# Substitutions in a minibinder against a mycothiol-dependent maleylpyruvate isomerase metal-binding domain-containing protein

The target was a mycothiol-dependent maleylpyruvate isomerase metal-binding domain-containing protein from Actinomycetes.

Target sequence: MRGRTVSDPDELPVLAEATRYLFGSLLLVRGADLSAPTPCPDWDLRRLLFHVRTSLADAAAVLAARAPDPAPVPSDPVAAARSGIVDFLIASTALPTTGRWCEIRGRTLPAKTVVLVGAIEMTLHAWDIGQACRNDRPIPPEIASTLLWLSPPLARAGLAGQVFAEPLPVPATATPSDRLLALFGRRRPPG

Starting binder sequence: MTRPEQMLEEHNKLFLVMWAKTVKLHFQIMAVGGGLKGAELFAEMRRVLEGPVKDIHELAEKIAN

Predicted structure:
């Protein structure tokens, strides 16, 4: 934090790292990978990439409270996912989150919570994409630790939207990446 | 440095450019309350980020080919 004189919302560093991790995973995607299974049951990578686009565009619309309709969805799944990330970044950073509230499915949530739930979504799916591409990219430990620390309030917010899967047990030796994955219903394959 | 490592390093540089522009706009908005509001603000941020996002996209195309 040294060198900053203006108040910095807690979510900016997490948002930056989740975005970098997700953009990095998108670099791995080749056309042949689009039919590969993902850790999300019943979804191949193509379906997952369009889900990433839709989830992030929906979150952006919630944050913006009446933002213009998103641009037409690109037919390329990677471009579609990237466009959703950009929409979400703009909505997450264009307006103050402190003291601002969002309406979602008849519930009122802090804007900061919506941003952080989106960062969890980006982080988990960045890992899912790596797995689908057969590239073991653990969640960066600093992101994983930060999101674990934030998780109880965020899990309650996600339960309202039915966004997250049931948690899995973890061994005592689990890394922060493994712990975060297990909290959201994911198991890294052995080996 | 291997080719995949060079491409990842180039991606990280392009990402840092995009993020620096995002942060600059964010703090300009916070410091002065922003001259632009609503849809104008979103359009301006998209305009500023268009170049960096295009550069990342073009790098991704090179890696895929």
């Amino acid at each position: 934090m040294r060198g900053r004189t203006v108040s910095d919302p807690d979510e900016l560093p997490v948002l930056a790292e989740a975005t970098r991790y997700l953009f990095g995973s998108l670099l791995l995607v080749r056309g042949a990978d689009l039919s590969a299974p993902t850790p999300c049951p019943d979804w191949d990578l193509r379906r997952l990439l369009f889900h990433v686009r839709t989830s992030l565009a929906d979150a952006a619309a919630v944050l913006a409270a009446r933002a213009p309709d998103p641009a037409p969805v690109p037919s390329d799944p990677v471009a579609a996912a990237r466009s959703g990330i950009v929409d979400f970044l703009i909505a997450s950073t264009a307006l103050p989150t402190t003291g601002r509230w969002c309406e979602i499915r008849g519930r009122t949530l802090p804007a900061k919570t919506v941003v952080l739930v989106g960062a969890i979504e980006m982080t988990l799916h960045a890992w899912d994409i790596g797995q689908a591409c057969r590239n073991d990219r653990p969640i960066p430990p600093e992101i994983a630790s930060t999101l674990l620390w934030l998780s109880p309030p965020l899990a309650r917010a996600g339960l309202a939207g039915q966004v997250f899967a049931e948690p899995l047990p973890v061994p005592a030796t689990a890394t922060p990446s493994d712990r975060l994955l297990a909290l959201f219903g994911r198991r890294r394959p052995p080996g | 440095m291997t080719r995949p490592e060079q491409m990842l390093e180039e991606h990280n540089k392009l990402f840092l450019v995009m993020w620096a522009k995002t942060v600059k706009l964010h703090f300009q908005i916070m410091a002065v309350g922003g001259g632009l509001k609503g849809a104008e603000l979103f359009a301006e941020m998209r305009r500023v980020l268009e170049g960096p996002v295009k550069d990342i996209h073009e790098l991704a195309e090179k890696i895929a080919n």

All structures and all changes in binding described here were computed predictions, and none was checked by experiment.

## 1. Phenylalanine 15 to isoleucine

Changing phenylalanine 15 to isoleucine, in the binder's first helix, gave a variant that ranked lower than the starting design. Isoleucine is smaller and branches close to the backbone, so it offers a different surface from a flat aromatic ring. Neither design could be placed reliably on the target, however, and contacts could not explain the result. Phe15 was retained.

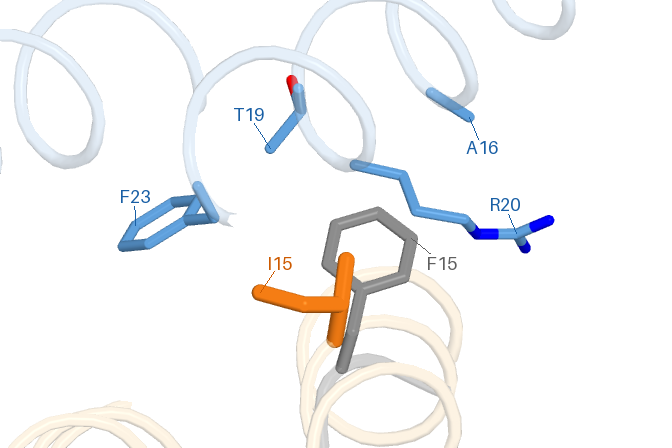
Phenylalanine 15 to isoleucine near target Ala16, Thr19, Arg20 and Phe23, with the old side chain gray, the new one orange and target residues blue. Dashes in these pictures mark polar contacts in a single prediction; some don't hold up in repeat predictions, and the text doesn't count them.

## 2. Alanine 60 to glutamate

The predicted effect of changing alanine 60 to glutamate, in the second helix, was negative. A long, charged side chain replaced a methyl group, but with the binding position uncertain before and after, no particular interaction could be blamed. The starting design remained the best design so far.

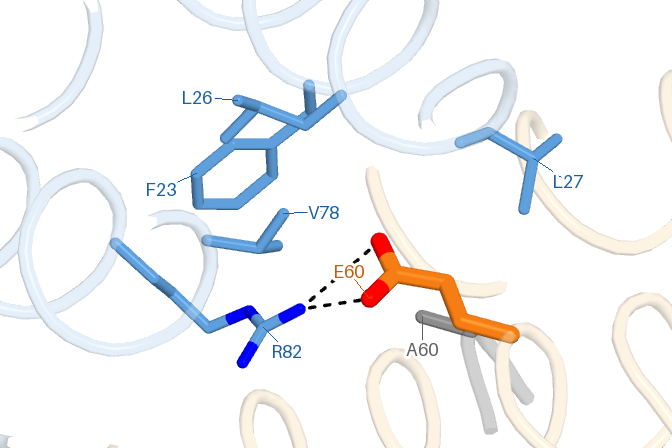
Alanine 60 to glutamate, with target Phe23, Leu26, Leu27, Val78 and Arg82.

## 3. Phenylalanine 27 to glutamate

A variant changing phenylalanine 27 to glutamate, in the first helix, scored about level with the starting design. Exchanging an aromatic ring for an acid left the binder's placement unresolved, so the result said little about this residue's surroundings. The substitution was not kept.

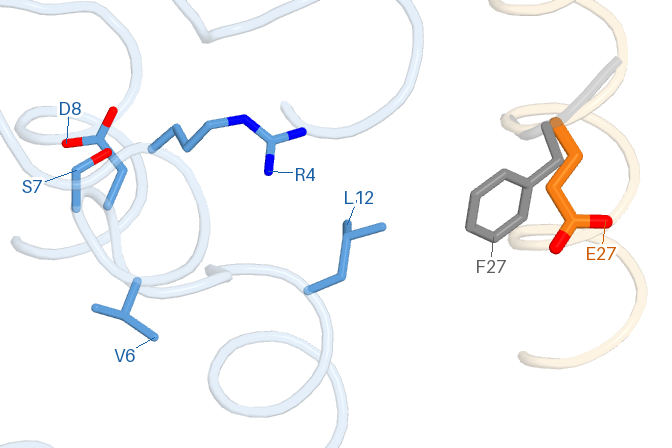
Phenylalanine 27 to glutamate, with target Arg4, Val6, Ser7, Asp8 and Leu12.

## 4. Leucine 41 to glycine

With leucine 41 changed to glycine in the second helix, the binder was predicted to bind worse than the starting design. Neither model gave dependable contacts. Glycine removes the hydrophobic side chain and loosens the backbone, which may have destabilized the helix. Leu41 stayed.

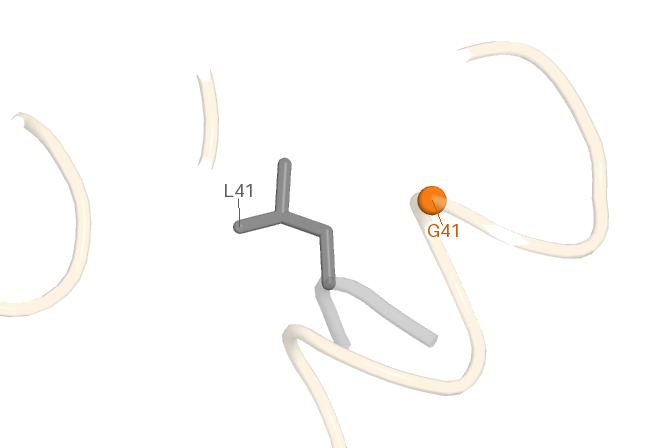
Leucine 41 to glycine, with the old binder laid onto the new pose and no target residue near enough to draw.

## 5. Histidine 57 to glutamate

The substitution of histidine 57 to glutamate, in the second helix, scored far above the starting design. The previously unresolved complex now had a well-defined arrangement, in which Glu57 lay against Arg82 on a target helix. A long acidic side chain plausibly suited this positively charged neighbor better than a mostly neutral histidine ring. This variant became the best design so far.

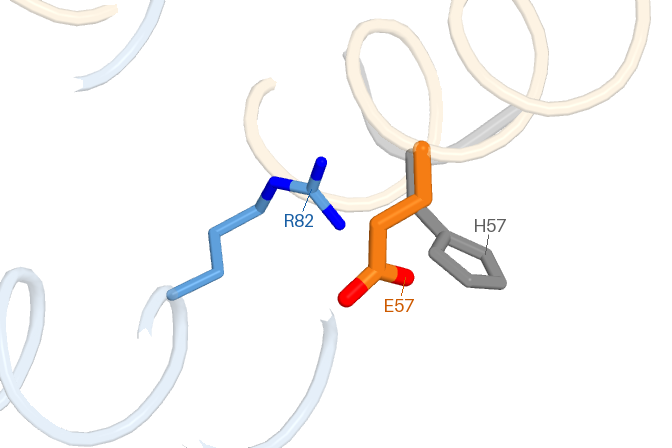
Histidine 57 to glutamate, with target Arg82.

## 6. Leucine 49 to glutamine

Changing leucine 49 to glutamine, midway along the second helix, produced a variant far inferior by the score to the best design so far. Leu49 had rested against target Ile90, whereas the variant had no dependable placement. A polar amide probably made a poor partner for this hydrocarbon surface, which offers it no hydrogen bonds. Leucine was retained.

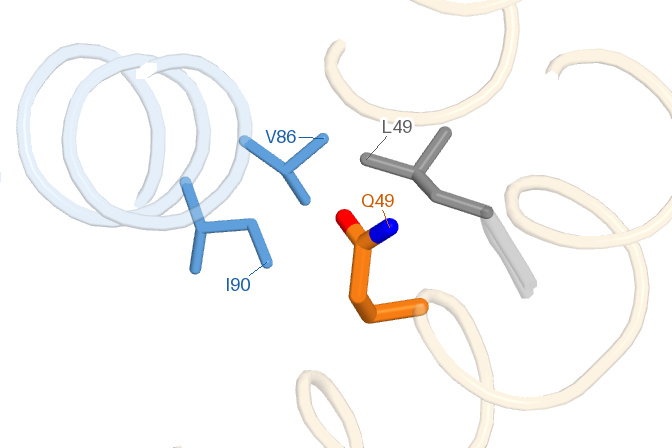
Leucine 49 to glutamine, overlaid on the earlier design's pose, with target Val86 and Ile90.

## 7. Arginine 46 to alanine

The change of arginine 46 to alanine, in the second helix, had a strongly negative predicted effect. Arg46 had formed a salt bridge with target Asp87 and lain against target Ile90. Alanine has neither the charge nor the reach to do the same, a likely reason that the complex lost its definition. The variant was set aside.

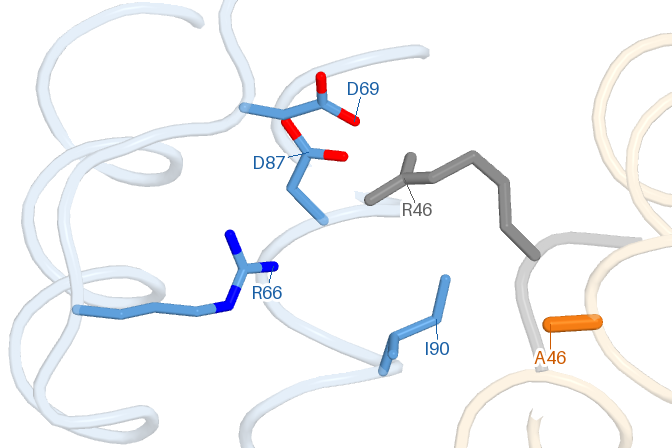
Arginine 46 to alanine, overlaid on the earlier design's pose, with target Arg66, Asp69, Asp87 and Ile90.

## 8. Histidine 26 to tyrosine

A variant changing histidine 26 to tyrosine, late in the first helix, ranked far lower than the best design so far. His26 had hydrogen-bonded to the backbone of target Thr93, and no reliable complex emerged with tyrosine. Tyrosine can also donate a hydrogen bond, but its hydroxyl lies farther out and may not have fitted the same geometry. His26 was kept.

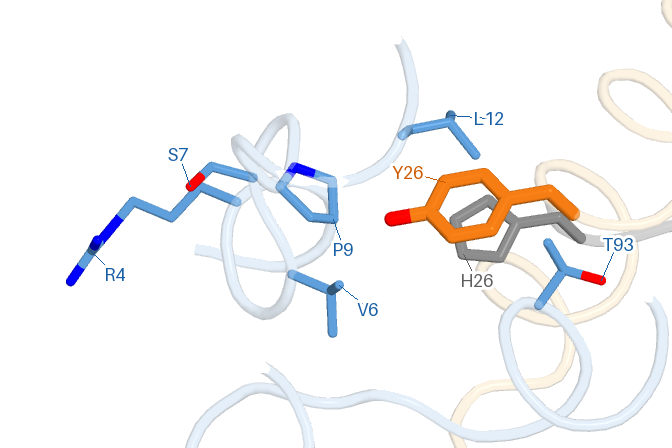
Histidine 26 to tyrosine, with target residues including Pro9, Leu12 and Thr93.

## 9. Phenylalanine 15 to glutamine and isoleucine 29 to tyrosine

Two first-helix substitutions, phenylalanine 15 to glutamine and isoleucine 29 to tyrosine, together scored far below the best design so far. Phe15 had covered target Ala16, Thr19, Arg20 and Phe23, while Ile29 had only grazed target Ala94. The variant's placement was uncertain. Losing the broad aromatic contact seemed the likelier cause, consistent with the earlier result for isoleucine at position 15, but the two effects could not be separated. Neither substitution was carried forward.

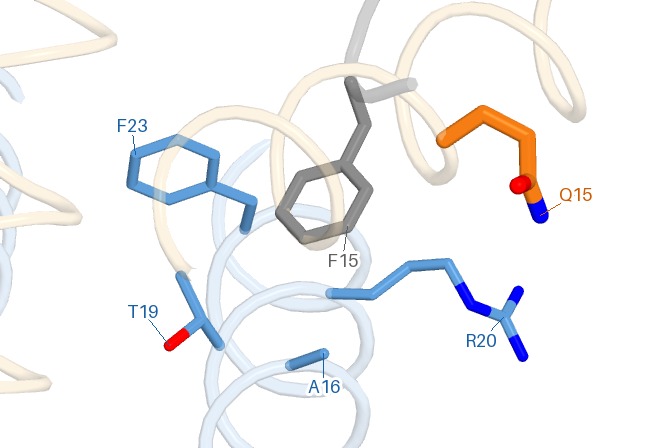
Phenylalanine 15 to glutamine, overlaid on the earlier design's pose, with target Ala16, Thr19, Arg20 and Phe23.

## 10. Phenylalanine 42 to lysine

After the change of phenylalanine 42 to lysine, early in the second helix, the binder was predicted to bind far worse. Phe42 had contacted target Ala64, Arg66, Ile90 and Ala94, and the lysine variant could not be positioned with confidence. A positive charge was probably unwelcome on a largely nonpolar patch bordered by an arginine. The variant was dropped.

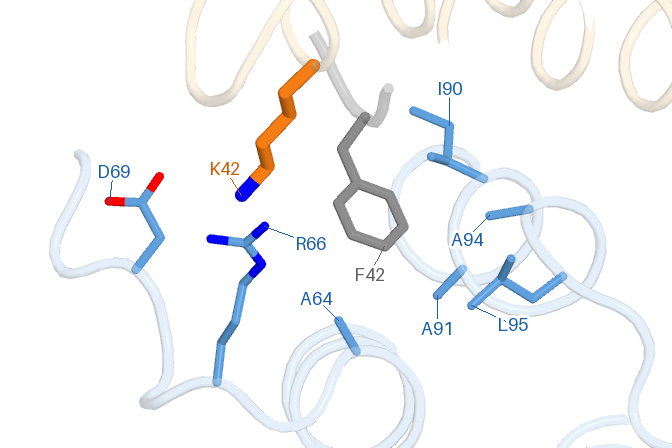
Phenylalanine 42 to lysine, with target residues including Ala64, Arg66, Ile90 and Ala94.

## 11. Proline 4 to threonine

The variant changing proline 4 to threonine, at the start of the first helix, ranked higher than the best design so far. Pro4 had made no consistent target contact, and Thr4 only brushed target Leu28 and Asn135.

More changed farther along the helix. Binder Met7 met target Leu27, binder Leu8 met target Gly24, and binder His11 hydrogen-bonded to the backbone of target Arg20. In the second helix, Ile63 lost contact with target Leu27. Removing proline's backbone constraint may have let the first helix settle against the target. Thr4 was carried forward with Glu57.

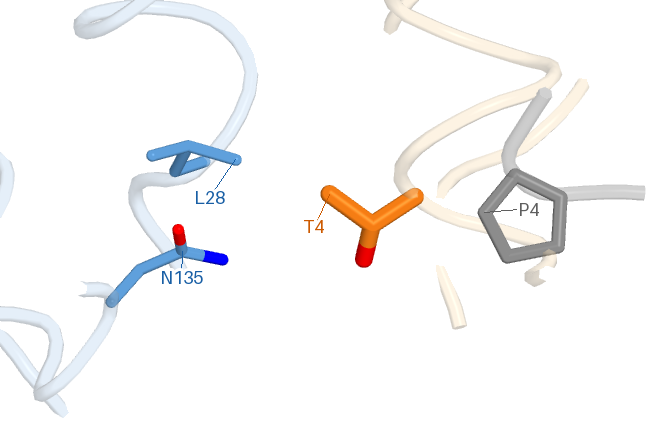
Proline 4 to threonine, with target Leu28 and Asn135.

## 12. Tryptophan 19 to valine

The predicted effect of changing tryptophan 19 to valine, in the middle of the first helix, was strongly negative. Trp19 had spanned Leu12, Leu15 and Ala16 on a target helix, and with valine the binding arrangement became uncertain. Although hydrophobic, valine was probably too short to cover this patch. Trp19 stayed in place.

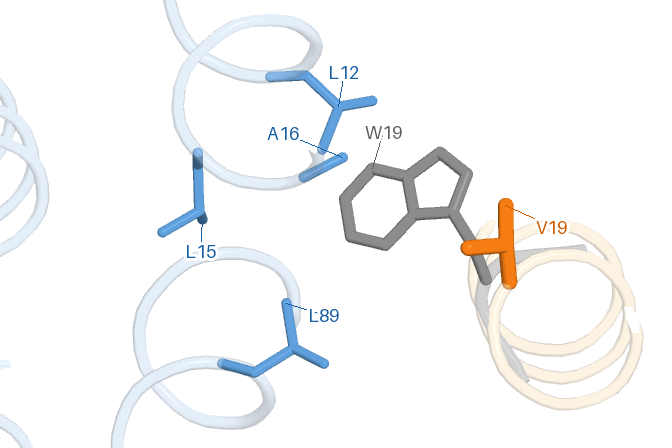
Tryptophan 19 to valine, with target Leu12, Leu15, Ala16 and Leu89.

## 13. Glutamate 57 to aspartate

Shortening glutamate 57 to aspartate, in the second helix, made the design far inferior by the score. In the best design so far, Glu57 both lay against target Arg82 and formed a salt bridge with it; the variant yielded no trustworthy complex. Because aspartate kept the charge, the result suggested that glutamate's reach, or its greater preference for helices, also mattered. Glu57 was retained.

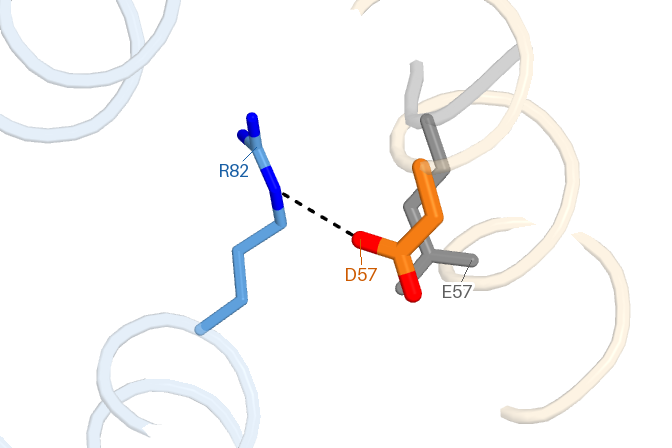
Glutamate 57 to aspartate, with target Arg82.

## 14. Threonine 22 to histidine

With threonine 22 changed to histidine in the first helix, the variant scored far below the best design so far. Thr22 had sat against target Thr93, and the substitution left the binder without a settled position. The larger ring may have crowded a spot where binder and target helices came close. Threonine was kept.

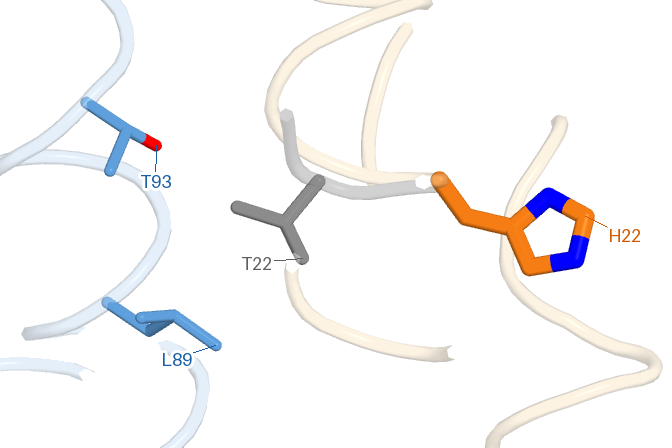
Threonine 22 to histidine, overlaid on the earlier design's pose, with target Leu89 and Thr93.

## 15. Arginine 46 to tryptophan

A second-helix variant changing arginine 46 to tryptophan ranked far lower than the best design so far. Arg46 had paired with target Asp87 and contacted target Ile90, whereas no dependable contacts could be assigned to tryptophan. Both a small and a bulky uncharged replacement had now fared poorly, suggesting that the site favored a positive charge on a flexible chain. Arg46 remained.

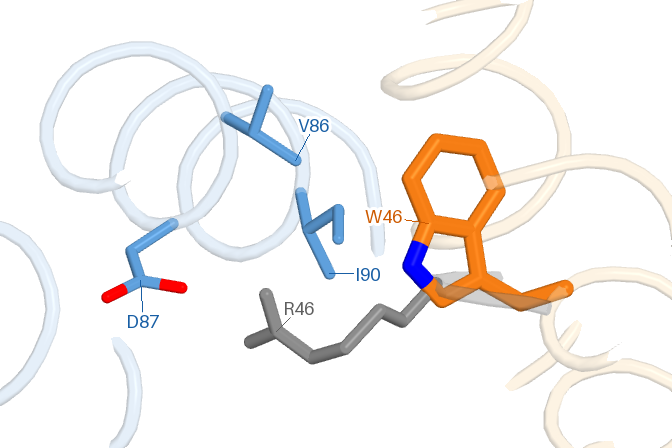
Arginine 46 to tryptophan, overlaid on the earlier design's pose, with target Val86, Asp87 and Ile90.

## 16. Methionine 7 to phenylalanine

Changing methionine 7 to phenylalanine, early in the first helix, had a positive predicted effect. The residue's own contacts did not explain this, since Met7 had rested against target Leu27 and Phe7 only skimmed it. Elsewhere, binder Thr4 and Leu8 both gained packing against target Leu28, while binder Val53 lost contact with target Val86. The ring may have acted indirectly, by adjusting how this end of the helix was seated. Phe7 joined the best design so far.

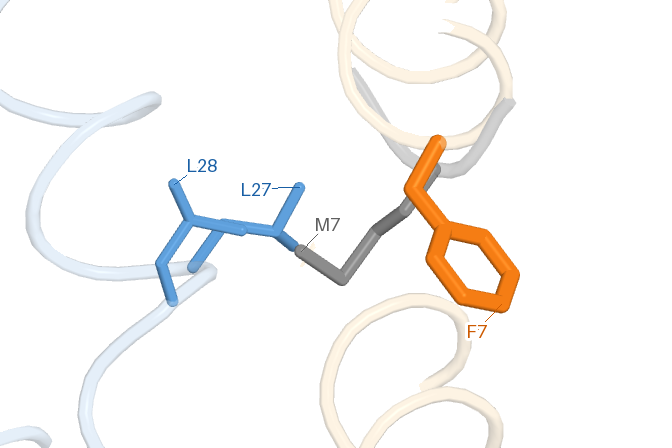
Methionine 7 to phenylalanine, with target Leu27 and Leu28.

## 17. Leucine 16 to aspartate

The variant changing leucine 16 to aspartate, in the first helix, was predicted to bind better than the best design so far. Leu16 had lacked a steady partner on the target, whereas Asp16 formed a salt bridge with target Arg20. The gain plausibly came from placing a complementary charge where a hydrophobic side chain had contributed little. Binder Val53 also regained contact with target Val86, although the salt bridge from binder Glu57 to target Arg82 was lost. Asp16 was carried forward.

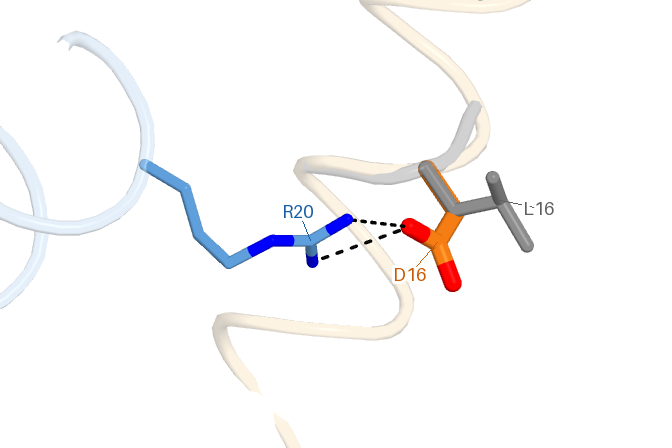
Leucine 16 to aspartate, with target Arg20.

## 18. Phenylalanine 42 to isoleucine and proline 52 to phenylalanine

Combining phenylalanine 42 to isoleucine with proline 52 to phenylalanine, both in the second helix, gave a variant superior by the score to the best design so far. Phe42 had contacted target Ala64, Arg66, Ile90 and Ala94, of which Ile42 kept only Ala94. Pro52 had made no lasting contact, whereas Phe52 lay against target Phe23.

Binder Asn12, His26 and Met30 gained contacts with target Arg20, Leu12 and Ala94, respectively. Binder Met18, Thr22 and Leu41 lost their respective contacts with target Phe23, Thr93 and Ala94. Adding an aromatic contact and removing a mid-helix proline may have outweighed the reduced coverage at position 42, but neither substitution was tested alone. Both were kept.

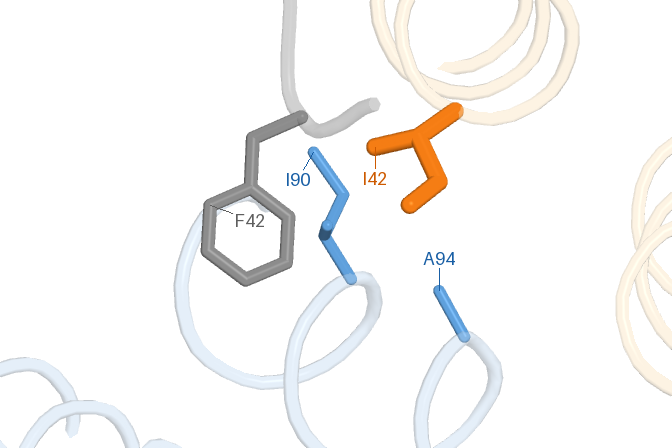
Phenylalanine 42 to isoleucine, with the old binder laid onto the new pose, beside target Ile90 and Ala94.

## The final design and the target's preferences

Variant 18 was the best overall, ranking far higher than the starting design and having a confidently predicted interface. It differed from the start by Thr4, Phe7, Asp16, Ile42, Phe52 and Glu57.

Final binder sequence: MTRTEQFLEEHNKLFDVMWAKTVKLHFQIMAVGGGLKGAELIAEMRRVLEGFVKDIEELAEKIAN

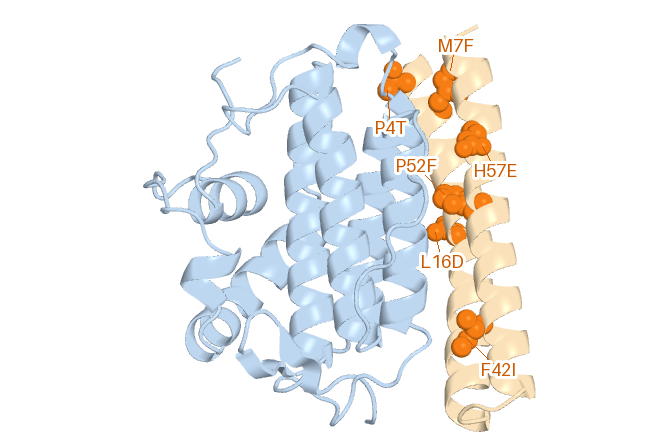
The final complex, with the target pale blue, the binder pale orange and side chains that differ from the start as orange spheres.

The predictions favored two binder helices presenting a largely hydrophobic face. On the first, large aromatic residues were preferred: Phe15 over target Ala16, Thr19, Arg20 and Phe23, and Trp19 over target Leu15, Ala16 and Leu89. On the second, nonpolar Leu49 met target Val86, Leu89 and Ile90, while binder Phe52, Val53 and Ile56 gathered around target Phe23.

Around this core, the models favored polar side chains matched in charge and length. Binder Arg46 paired with target Asp87, binder Asp16 with target Arg20, and binder His26 with the backbone of target Thr93. Glutamate ranked far above histidine or aspartate at binder position 57, although its contact with target Arg82 did not persist in the final model. Binder Thr4 and Phe7 appeared to help mainly through neighboring contacts.

The predictions argued against shrinking the binder's aromatic residues at 15 and 19, enlarging its residues at 22 and 26, or removing its positive charge at 46. They also disfavored glycine at 41, lysine at 42, glutamine at 49 and glutamate at 60.